A lysine at the end of a helix, about a turn beyond a pair of acidic residues, marks a surface of a ferredoxin from Planctomycetota. This protein is the target, and the binder is an antibody Fv. Every structure, gain, loss and neutral result described here is computed rather than measured.

Target sequence: MKDVKNGKPEVASAAKKAVKLGFGRSSHVLVICMDRKTGKCCKGEAMAEAWKHLKTRCRELRKAGHAPVIRIKSACLDICKAGPIIGVLPDDVWYGFCTPAVIDRIFDEHLAKGDIVNEYVIASNQQTS

Starting Fv: VH: EVQLQQSGAELVRAGSSVKMSCKASGYPFTNYAMNWVKQRPGQGLEWIGYIITYSGYTKYNEKFKGKTTLTVDKSSSTAYMQLRSLTSEDSAVYFCARGKRIKRRYIIDYWGQGTTLTVSS VL: DISMTQGTSSLSARLGDRVTISCRASQDISNRLNWYQQKPDGTVSLLIYYASNLQSGVPSRFSGSGSGTDYSLTISTLEQEDIATYFCQQNYGSPDTFGGGTKLEIK

Predicted starting complex, target first:
């Protein structure tokens, strides 16, 4: 029989913290491309603005009692156009031009009801089940 | 026990506006969206739109844009629907209905009793 | 808009009969199909969600089936309290849309 008590203490402590932060319980994971060095996707100000807005929206969901939405910065995704780029997992739907307004639509349409924001989709498997 | 208590029947004149309410109880109001549905006699059911109760974000069926305004009061756990420029086509029963998201599935699980609107010329 | 067609607007059956109500979508809706019951007093309740999942508190004589564009609601043994109008609804595409309803009466 295996349980967490038989592993390293750091694993048990990390697991407890991860669950408290919402890992393993999230409805979605949002990945944002944060390539500030090259500027190929968009201006660094737009990238920072999008990240800040994601933080705000994720915090709002937590305060309202919704399932957590985990946000992740990534290095360059080699898309290099139409930034900021945000991917929505596990749905595997990727959006471009993710201004705060587009992020709001992602949260209030896609995450809230499964309604993909089609005019900003750059890649999708078209399945939301 | 989940309950959605809607305001009473309305008789109004064409051209005016009406605002009806839907008071929620028995659950954490801000965790669920509120949908609104129209039912005309013999016409079945039409989805009007939803409001995200924690943010106030609204999405409308295109057919009802301009006709309808959805709002919420989080402190009283009450959703509102305002209809404007009323015509006889707006005479119907209007339901509020709770939207529930379980991870990636969305369902409408509890309905209010309906508010009957009659528009007279 | 995704149209939902219930081919029968009214249906009569006897107590104890097996009753099946059909619903067809204008496109594949990937099982995002729900069934609602509206009693004669106007009360609406959810019966089946995601094509085949029975809502809590709904009698086991109700079941849902189908996939793609074709879906069905079945009442295995019709009871007096099942006098109602039954609506299918899709939430695959916006706007959500409902079928026209099937009014069920007991002979």
């Amino acid at each position: 029989m295996k349980d967490v008590k038989n592993g390293k203490p750091e694993v048990a402590s990390a697991a407890k913290k991860a669950v408290k932060l919402g890992f393993g319980r999230s409805s979605h994971v949002l990945v944002i491309c944060m390539d500030r060095k090259t500027g190929k996707c968009c201006k660094g100000e737009a990238m920072a603005e999008a990240w800040k807005h994601l933080k705000t929206r994720c915090r709002e969901l937590r305060k309202a009692g919704h399932a957590p939405v985990i946000r992740i910065k990534s290095a360059c995704l080699d898309i290099c156009k139409a930034g900021p780029i945000i991917g929505v997992l596990p749905d595997d739907v990727w959006y471009g031009f993710c201004t705060p307004a587009v992020i709001d639509r992602i949260f209030d349409e896609h995450l809230a009801k499964g309604d993909i924001v089609n005019e900003y989709v750059i890649a999708s498997n078209q399945q939301t089940s | 026990e989940v309950q959605l208590q809607q305001s009473g029947a309305e008789l109004v004149r064409a051209g005016s506006s009406v605002k009806m309410s839907c008071k929620a109880s028995g659950y954490p109001f801000t965790n669920y969206a509120m949908n609104w549905v129209k039912q005309r006699p013999g016409q079945g059911l039409e989805w009007i739109g939803y409001i995200i109760t924690y943010s106030g974000y609204t999405k409308y069926n295109e057919k009802f844009k301009g006709k309808t305004t959805l709002t919420v009061d989080k402190s009283s756990s009450t959703a509102y629907m305002q209809l404007r420029s009323l015509t006889s086509e707006d005479s119907a029963v209007y339901f509020c209905a709770r939207g529930k998201r379980i991870k990636r599935r969305y369902i409408i699980d509890y309905w209010g009793q309906g508010t009957t609107l009659t528009v007279s010329s | 808009d995704i149209s939902m067609t219930q081919g029968t607007s009214s249906l009569s059956a006897r107590l104890g009969d097996r009753v099946t109500i059909s619903c067809r979508a204008s496109q594949d809706i990937s099982n995002r199909l729900n069934w609602y019951q509206q009693k004669p007093d106007g009360t609406v309740s959810l019966l089946i969600y995601y094509a085949s999942n029975l809502q809590s508190g709904v009698p086991s004589r109700f079941s849902g089936s189908g996939s793609g564009t074709d879906y069905s609601l079945t009442i295995s043994t019709l009871e007096q309290e099942d006098i109602a109008t039954y609506f299918c609804q899709q939430n695959y595409g916006s706007p959500d849309t409902f079928g026209g309803g099937t009014k069920l009466e007991i002979k």

Binder residues carry the prefix VH or VL and are numbered sequentially along each chain. Unprefixed residues, such as that lysine, K113, belong to the target. Each mutant is made from and compared with the template, the best design so far.

The starting Fv has no reliable pose, so no contacts can be assigned to the residues replaced in VH I52V+Y106L, in CDR-H2 and CDR-H3. This mutant is a poorer predicted binder. Its pose is also uncertain, leaving no structural explanation.

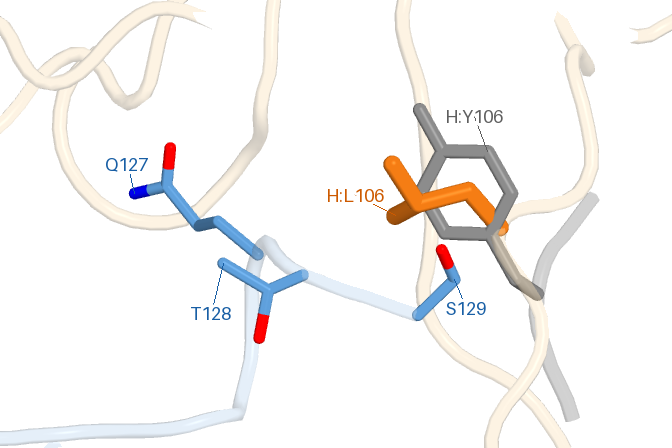
VH Y106L near target Q127, T128 and S129, with the old side chain gray, the new one orange and target residues blue. The close-ups each come from a single predicted structure, whose polar contacts are dashed; some don't hold up in repeat predictions, and the text doesn't count them.

VH I52V alone shortens the same isoleucine by one carbon. It gives a predicted gain and becomes the template. A defined pose appears, with the valine against helix residues D108 and A112, where a smaller branched side chain may fit more easily. The preceding loss thus points to VH Y106L.

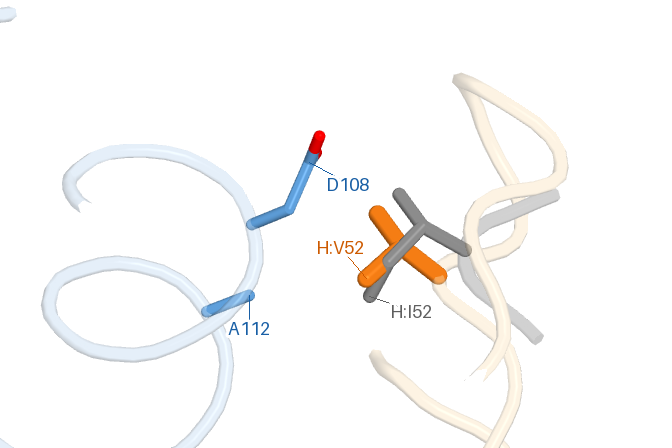
VH I52V with target D108 and A112.

VH Y57H+R104T replaces a CDR-H2 tyrosine that lies against D108 and hydrogen-bonds to E109, and a CDR-H3 arginine resting on P90 and D91. The predicted loss is large. No clear pose survives, perhaps because the shorter side chains cannot reach these partners, though either mutation could be responsible.

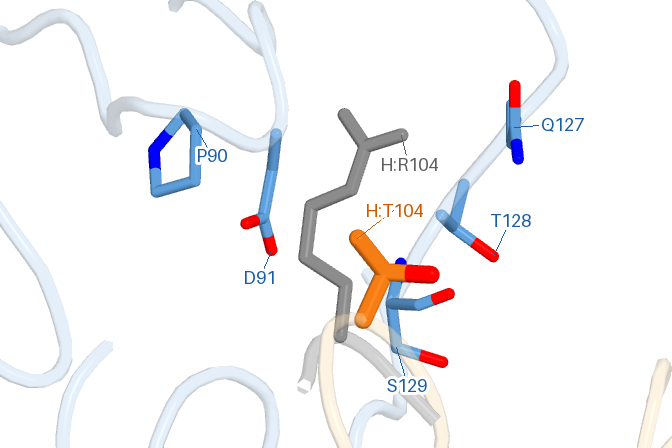
VH R104T with target P90 and D91.

In VH G99L + VL Y92F, the original CDR-H3 glycine has no stable contact, and the CDR-L3 tyrosine only grazes Q126. The mutant is a far better predicted binder, and both mutations are kept. The leucine meets K113, plausibly covering the hydrocarbon part of its side chain, while the phenylalanine touches T128. Elsewhere, VH Y54 reaches E60, VH Y106 hydrogen-bonds to the H110 backbone, and VH N31 trades a bond to the G65 backbone for contact with H66.

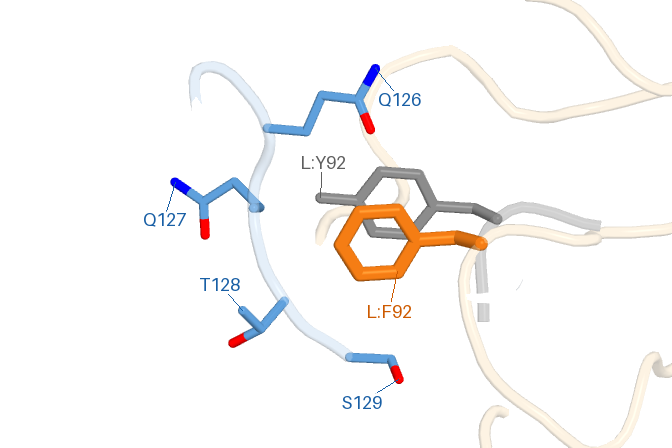
VL Y92F with target Q126 through S129.

VH Y50E puts an acid in place of a CDR-H2 tyrosine that leans on K113 and hydrogen-bonds to the D108 backbone. A large predicted loss follows, and the pose becomes uncertain. Although a negative charge near lysine looks attractive, glutamate lacks both the ring and the hydroxyl donor that this position probably needs.

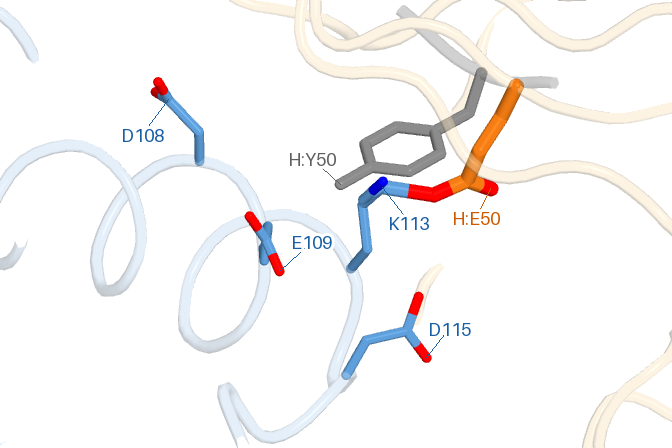
VH Y50E with target D108, E109 and K113.

VH Y50H+Y57L changes that tyrosine together with the one lying along D108 and E109. This is a far poorer predicted binder, with no settled pose. Histidine has less reach than tyrosine and a leucine side chain cannot hydrogen-bond, so both holds on the helix may suffer.

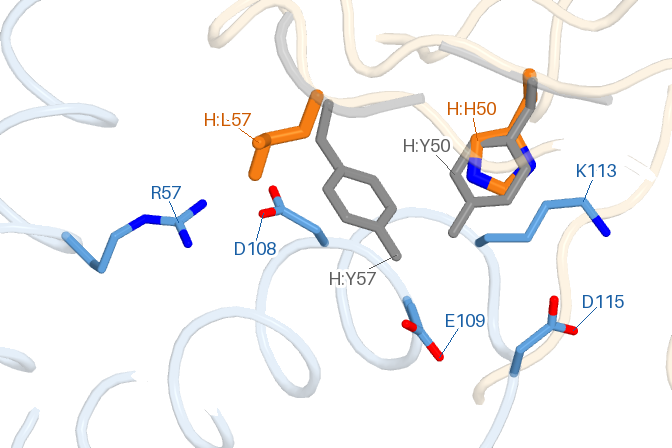
VH Y50H+Y57L with target R57, D108, E109 and K113.

VH Y106F + VL D96W alters both CDR3 loops. The tyrosine covers L111 through G114 and hydrogen-bonds to H28 and the backbones of H110 and L111, while the aspartate forms a salt bridge with K113. The result is a large predicted loss. The Fv cannot be placed reliably, which could reflect the missing hydroxyl, the missing charge or the bulk of tryptophan.

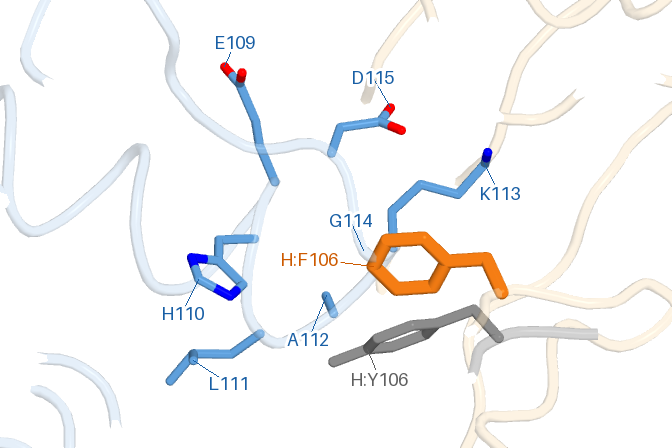
VH Y106F with target E109 through D115.

VL F92Y returns the phenylalanine touching T128 to tyrosine. Predicted binding is essentially unchanged, and the template keeps phenylalanine. The tyrosine hydrogen-bonds to the Q127 backbone without evident benefit. This reversion indicates that VH G99L supplies the large gain of the earlier pair.

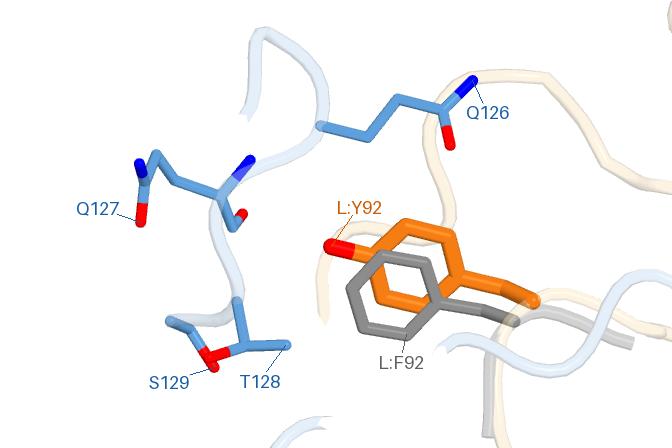
VL F92Y with target Q126 through S129.

VH Y50W enlarges the ring that contacts K113 and the D108 backbone. The mutant is a far poorer predicted binder and has no dependable pose. Aromatic character alone seems insufficient: the position probably depends on the size of tyrosine and the placement of its hydroxyl.

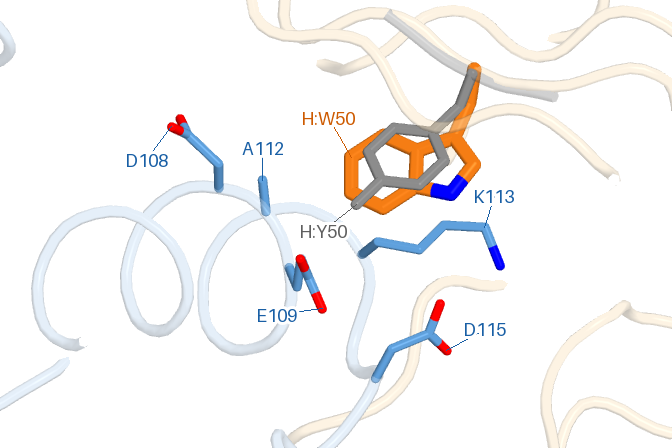
VH Y50W with target D108, A112 and K113.

In CDR-H1, VH T30W+A33Y replaces a threonine hydrogen-bonded to the A64 backbone and an alanine that brushes A112. The pair brings a large predicted loss. The pose is no longer defined, suggesting that one or both rings crowd the target.

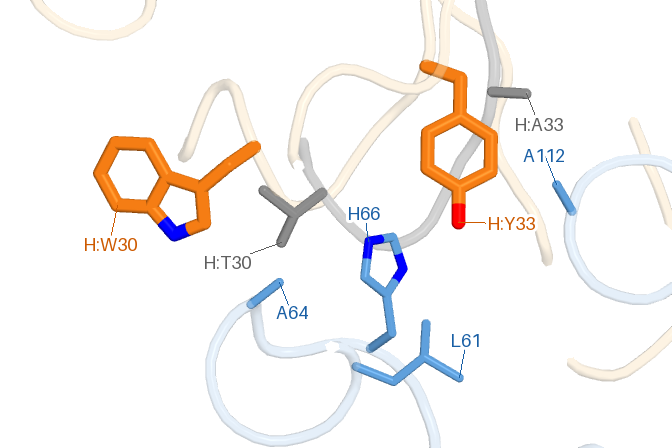
VH T30W+A33Y with target L61, A64, H66 and A112.

VH N31I+Y106K + VL F92Y changes the asparagine against H66, the tyrosine spanning L111 through G114, and the phenylalanine on T128. The predicted loss is large, and no convincing pose remains. Since the VL reversion is neutral alone, suspicion falls on the VH mutations, particularly the removal of VH Y106, which also accompanies earlier losses.

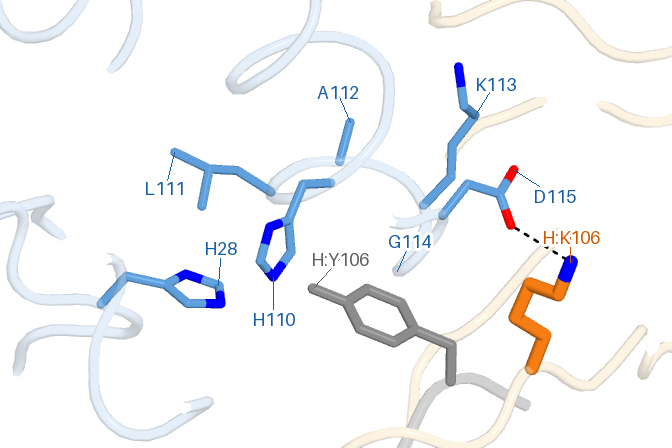
VH Y106K with target H28 and H110 through D115.

VH N31V + VL G93Q replaces the same asparagine beside H66 and a CDR-L3 glycine that skims S129. This better predicted binder becomes the template. The valine rests against G65 and hydrogen-bonds through its backbone to H66, while the glutamine only brushes T128 and S129. The VH T30 backbone also bonds to H66, and VH R101 settles against S27. Closer seating of CDR-H1 is a plausible cause, although neither mutation is tested alone.

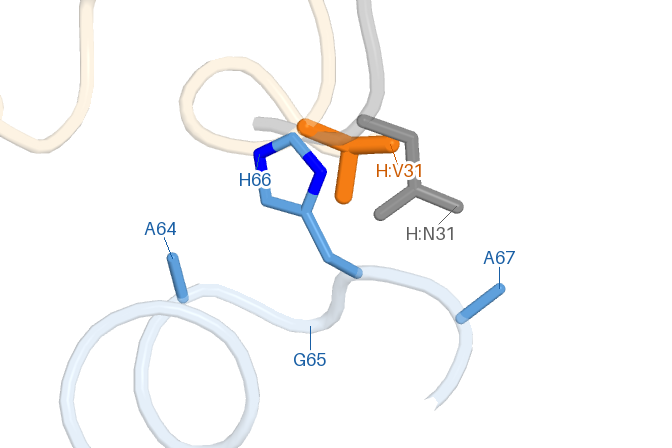
VH N31V with target A64 through A67.

VH L99F exchanges the leucine on K113 for an aromatic residue. It produces a large predicted loss. Phenylalanine still touches K113, but framework residue VH W47 no longer does, and VH Y106 loses its bond to the H110 backbone. The larger, rigid ring probably disturbs the fit around the lysine.

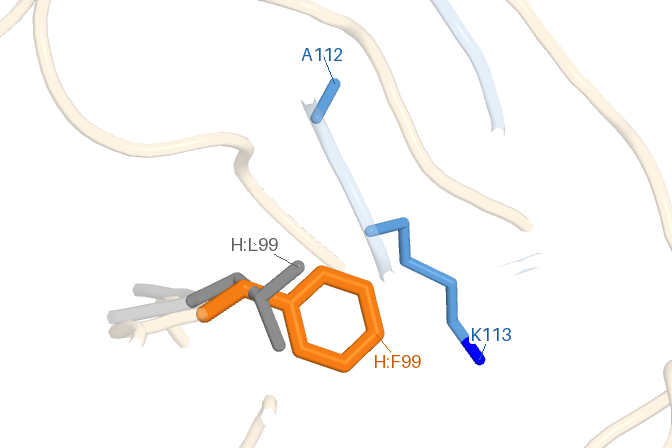
VH L99F with target A112 and K113.

VH S55T+R101F + VL F92P replaces a serine hydrogen-bonded to D108, an arginine that contacts S27 and H28 and bonds to the S27 backbone, and a phenylalanine now without a steady partner. The mutant is a poorer predicted binder. Threonine keeps the D108 bond, the new phenylalanine retains only the packing, and proline grazes G114. VH K59 and VL Q93 gain contacts around D115, but the links from VH T30 to H66, VH V52 to A112 and VH Y54 to R57 disappear. These losses apparently outweigh the additions.

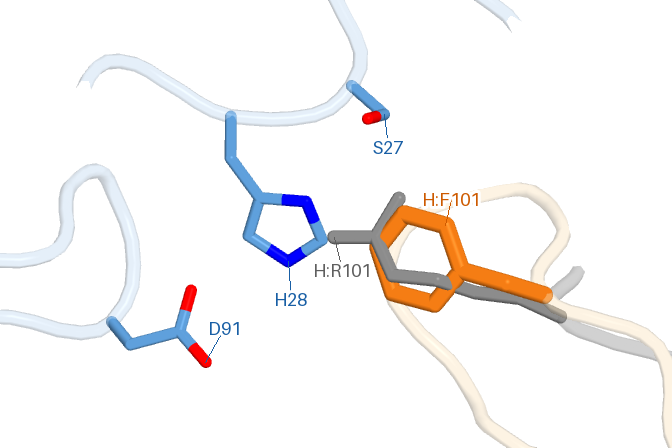
VH R101F with target S27, H28 and D91.

VH L99M+R104K + VL F92Y changes the leucine on K113, the arginine on P90 and the same unengaged phenylalanine. A large predicted loss results, with no reliable pose. Each exchange is chemically conservative, so exact shape may matter at one or both VH positions.

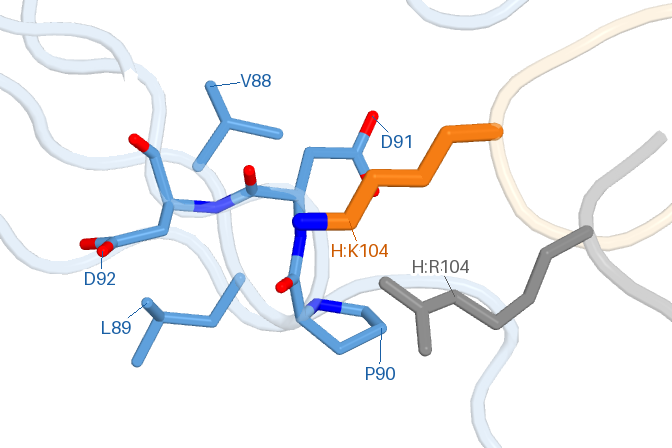
VH R104K with target V88 through D92.

VH Y32H+G56D + VL Q55H alters residues in CDR-H1, CDR-H2 and CDR-L2, none in steady contact with the target. The combination yields a predicted gain and is carried forward. The new residues make no steady contact either, but relative to the template VH V31 adds packing against H66 and VH Y106 a hydrogen bond to H28. An indirect effect on loop shape is possible, though the contacts do not identify the cause.

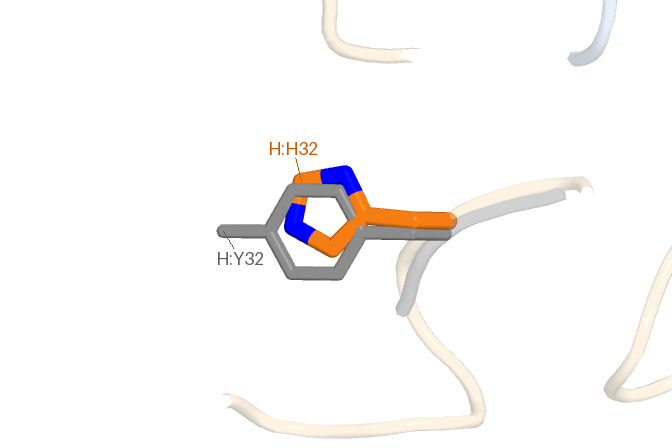
VH Y32H, with no target residue close enough to draw.

VH Y50A+L99F replaces two residues that lie against K113: the tyrosine, which also hydrogen-bonds to the D108 backbone, and the leucine. The mutant is a far poorer predicted binder and lacks a clear pose, so the template stands. VH L99F already gives a large predicted loss alone, and a ring added at VH 99 apparently cannot stand in for the one removed from VH 50.

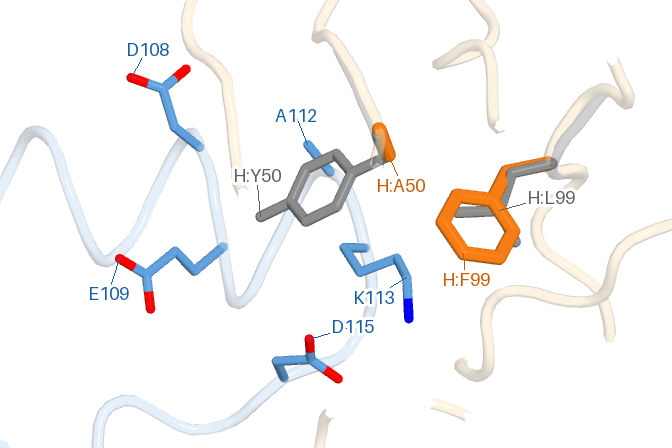
VH Y50A+L99F with target D108, E109, A112 and K113.

The template, last updated by VH Y32H+G56D + VL Q55H, is the best design overall and a far better predicted binder than the starting Fv. It has a confidently modelled interface and carries VH N31V+Y32H+I52V+G56D+G99L and VL Q55H+Y92F+G93Q.

Final Fv: VH: EVQLQQSGAELVRAGSSVKMSCKASGYPFTVHAMNWVKQRPGQGLEWIGYIVTYSDYTKYNEKFKGKTTLTVDKSSSTAYMQLRSLTSEDSAVYFCARLKRIKRRYIIDYWGQGTTLTVSS VL: DISMTQGTSSLSARLGDRVTISCRASQDISNRLNWYQQKPDGTVSLLIYYASNLHSGVPSRFSGSGSGTDYSLTISTLEQEDIATYFCQQNFQSPDTFGGGTKLEIK

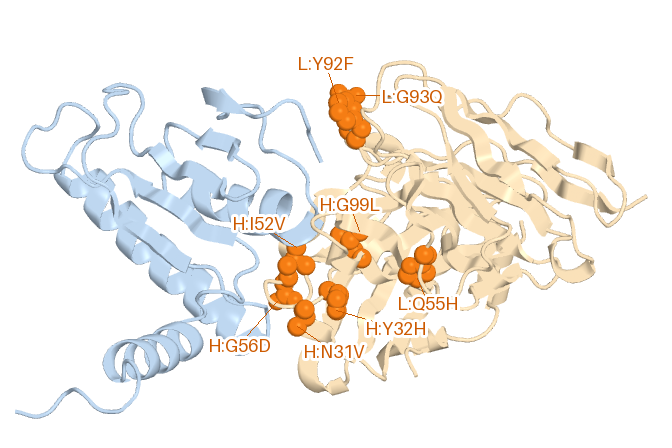
The whole final complex, with the target pale blue, the binder pale orange and side chains that differ from the start as orange spheres.

The predictions favor a binder that surrounds K113 and follows the helix leading to it. Around the lysine, they favor leucine at VH 99 and tyrosine at VH 50, supported by VH W47 and a salt bridge from VL D96. Along the helix, they favor a compact valine at VH 52 and a tyrosine at VH 106 that combines packing with hydrogen bonds. The polar groups of VH S55, VH Y57 and VH K59 meet the acidic D108 and E109, although their individual importance is not isolated.

Toward the edges, the favored design has small branched residues at VH 30 and VH 31 beside A64 through H66, VH Y54 along the helix bearing R57, and arginines at VH 101 and VH 104 against S27 and P90, respectively. VL 92 accepts phenylalanine or tyrosine. The predictions argue against replacing the tyrosines at VH 50 and VH 106, putting a ring at VH 99, or adding bulk at VH 30 and VH 33 together.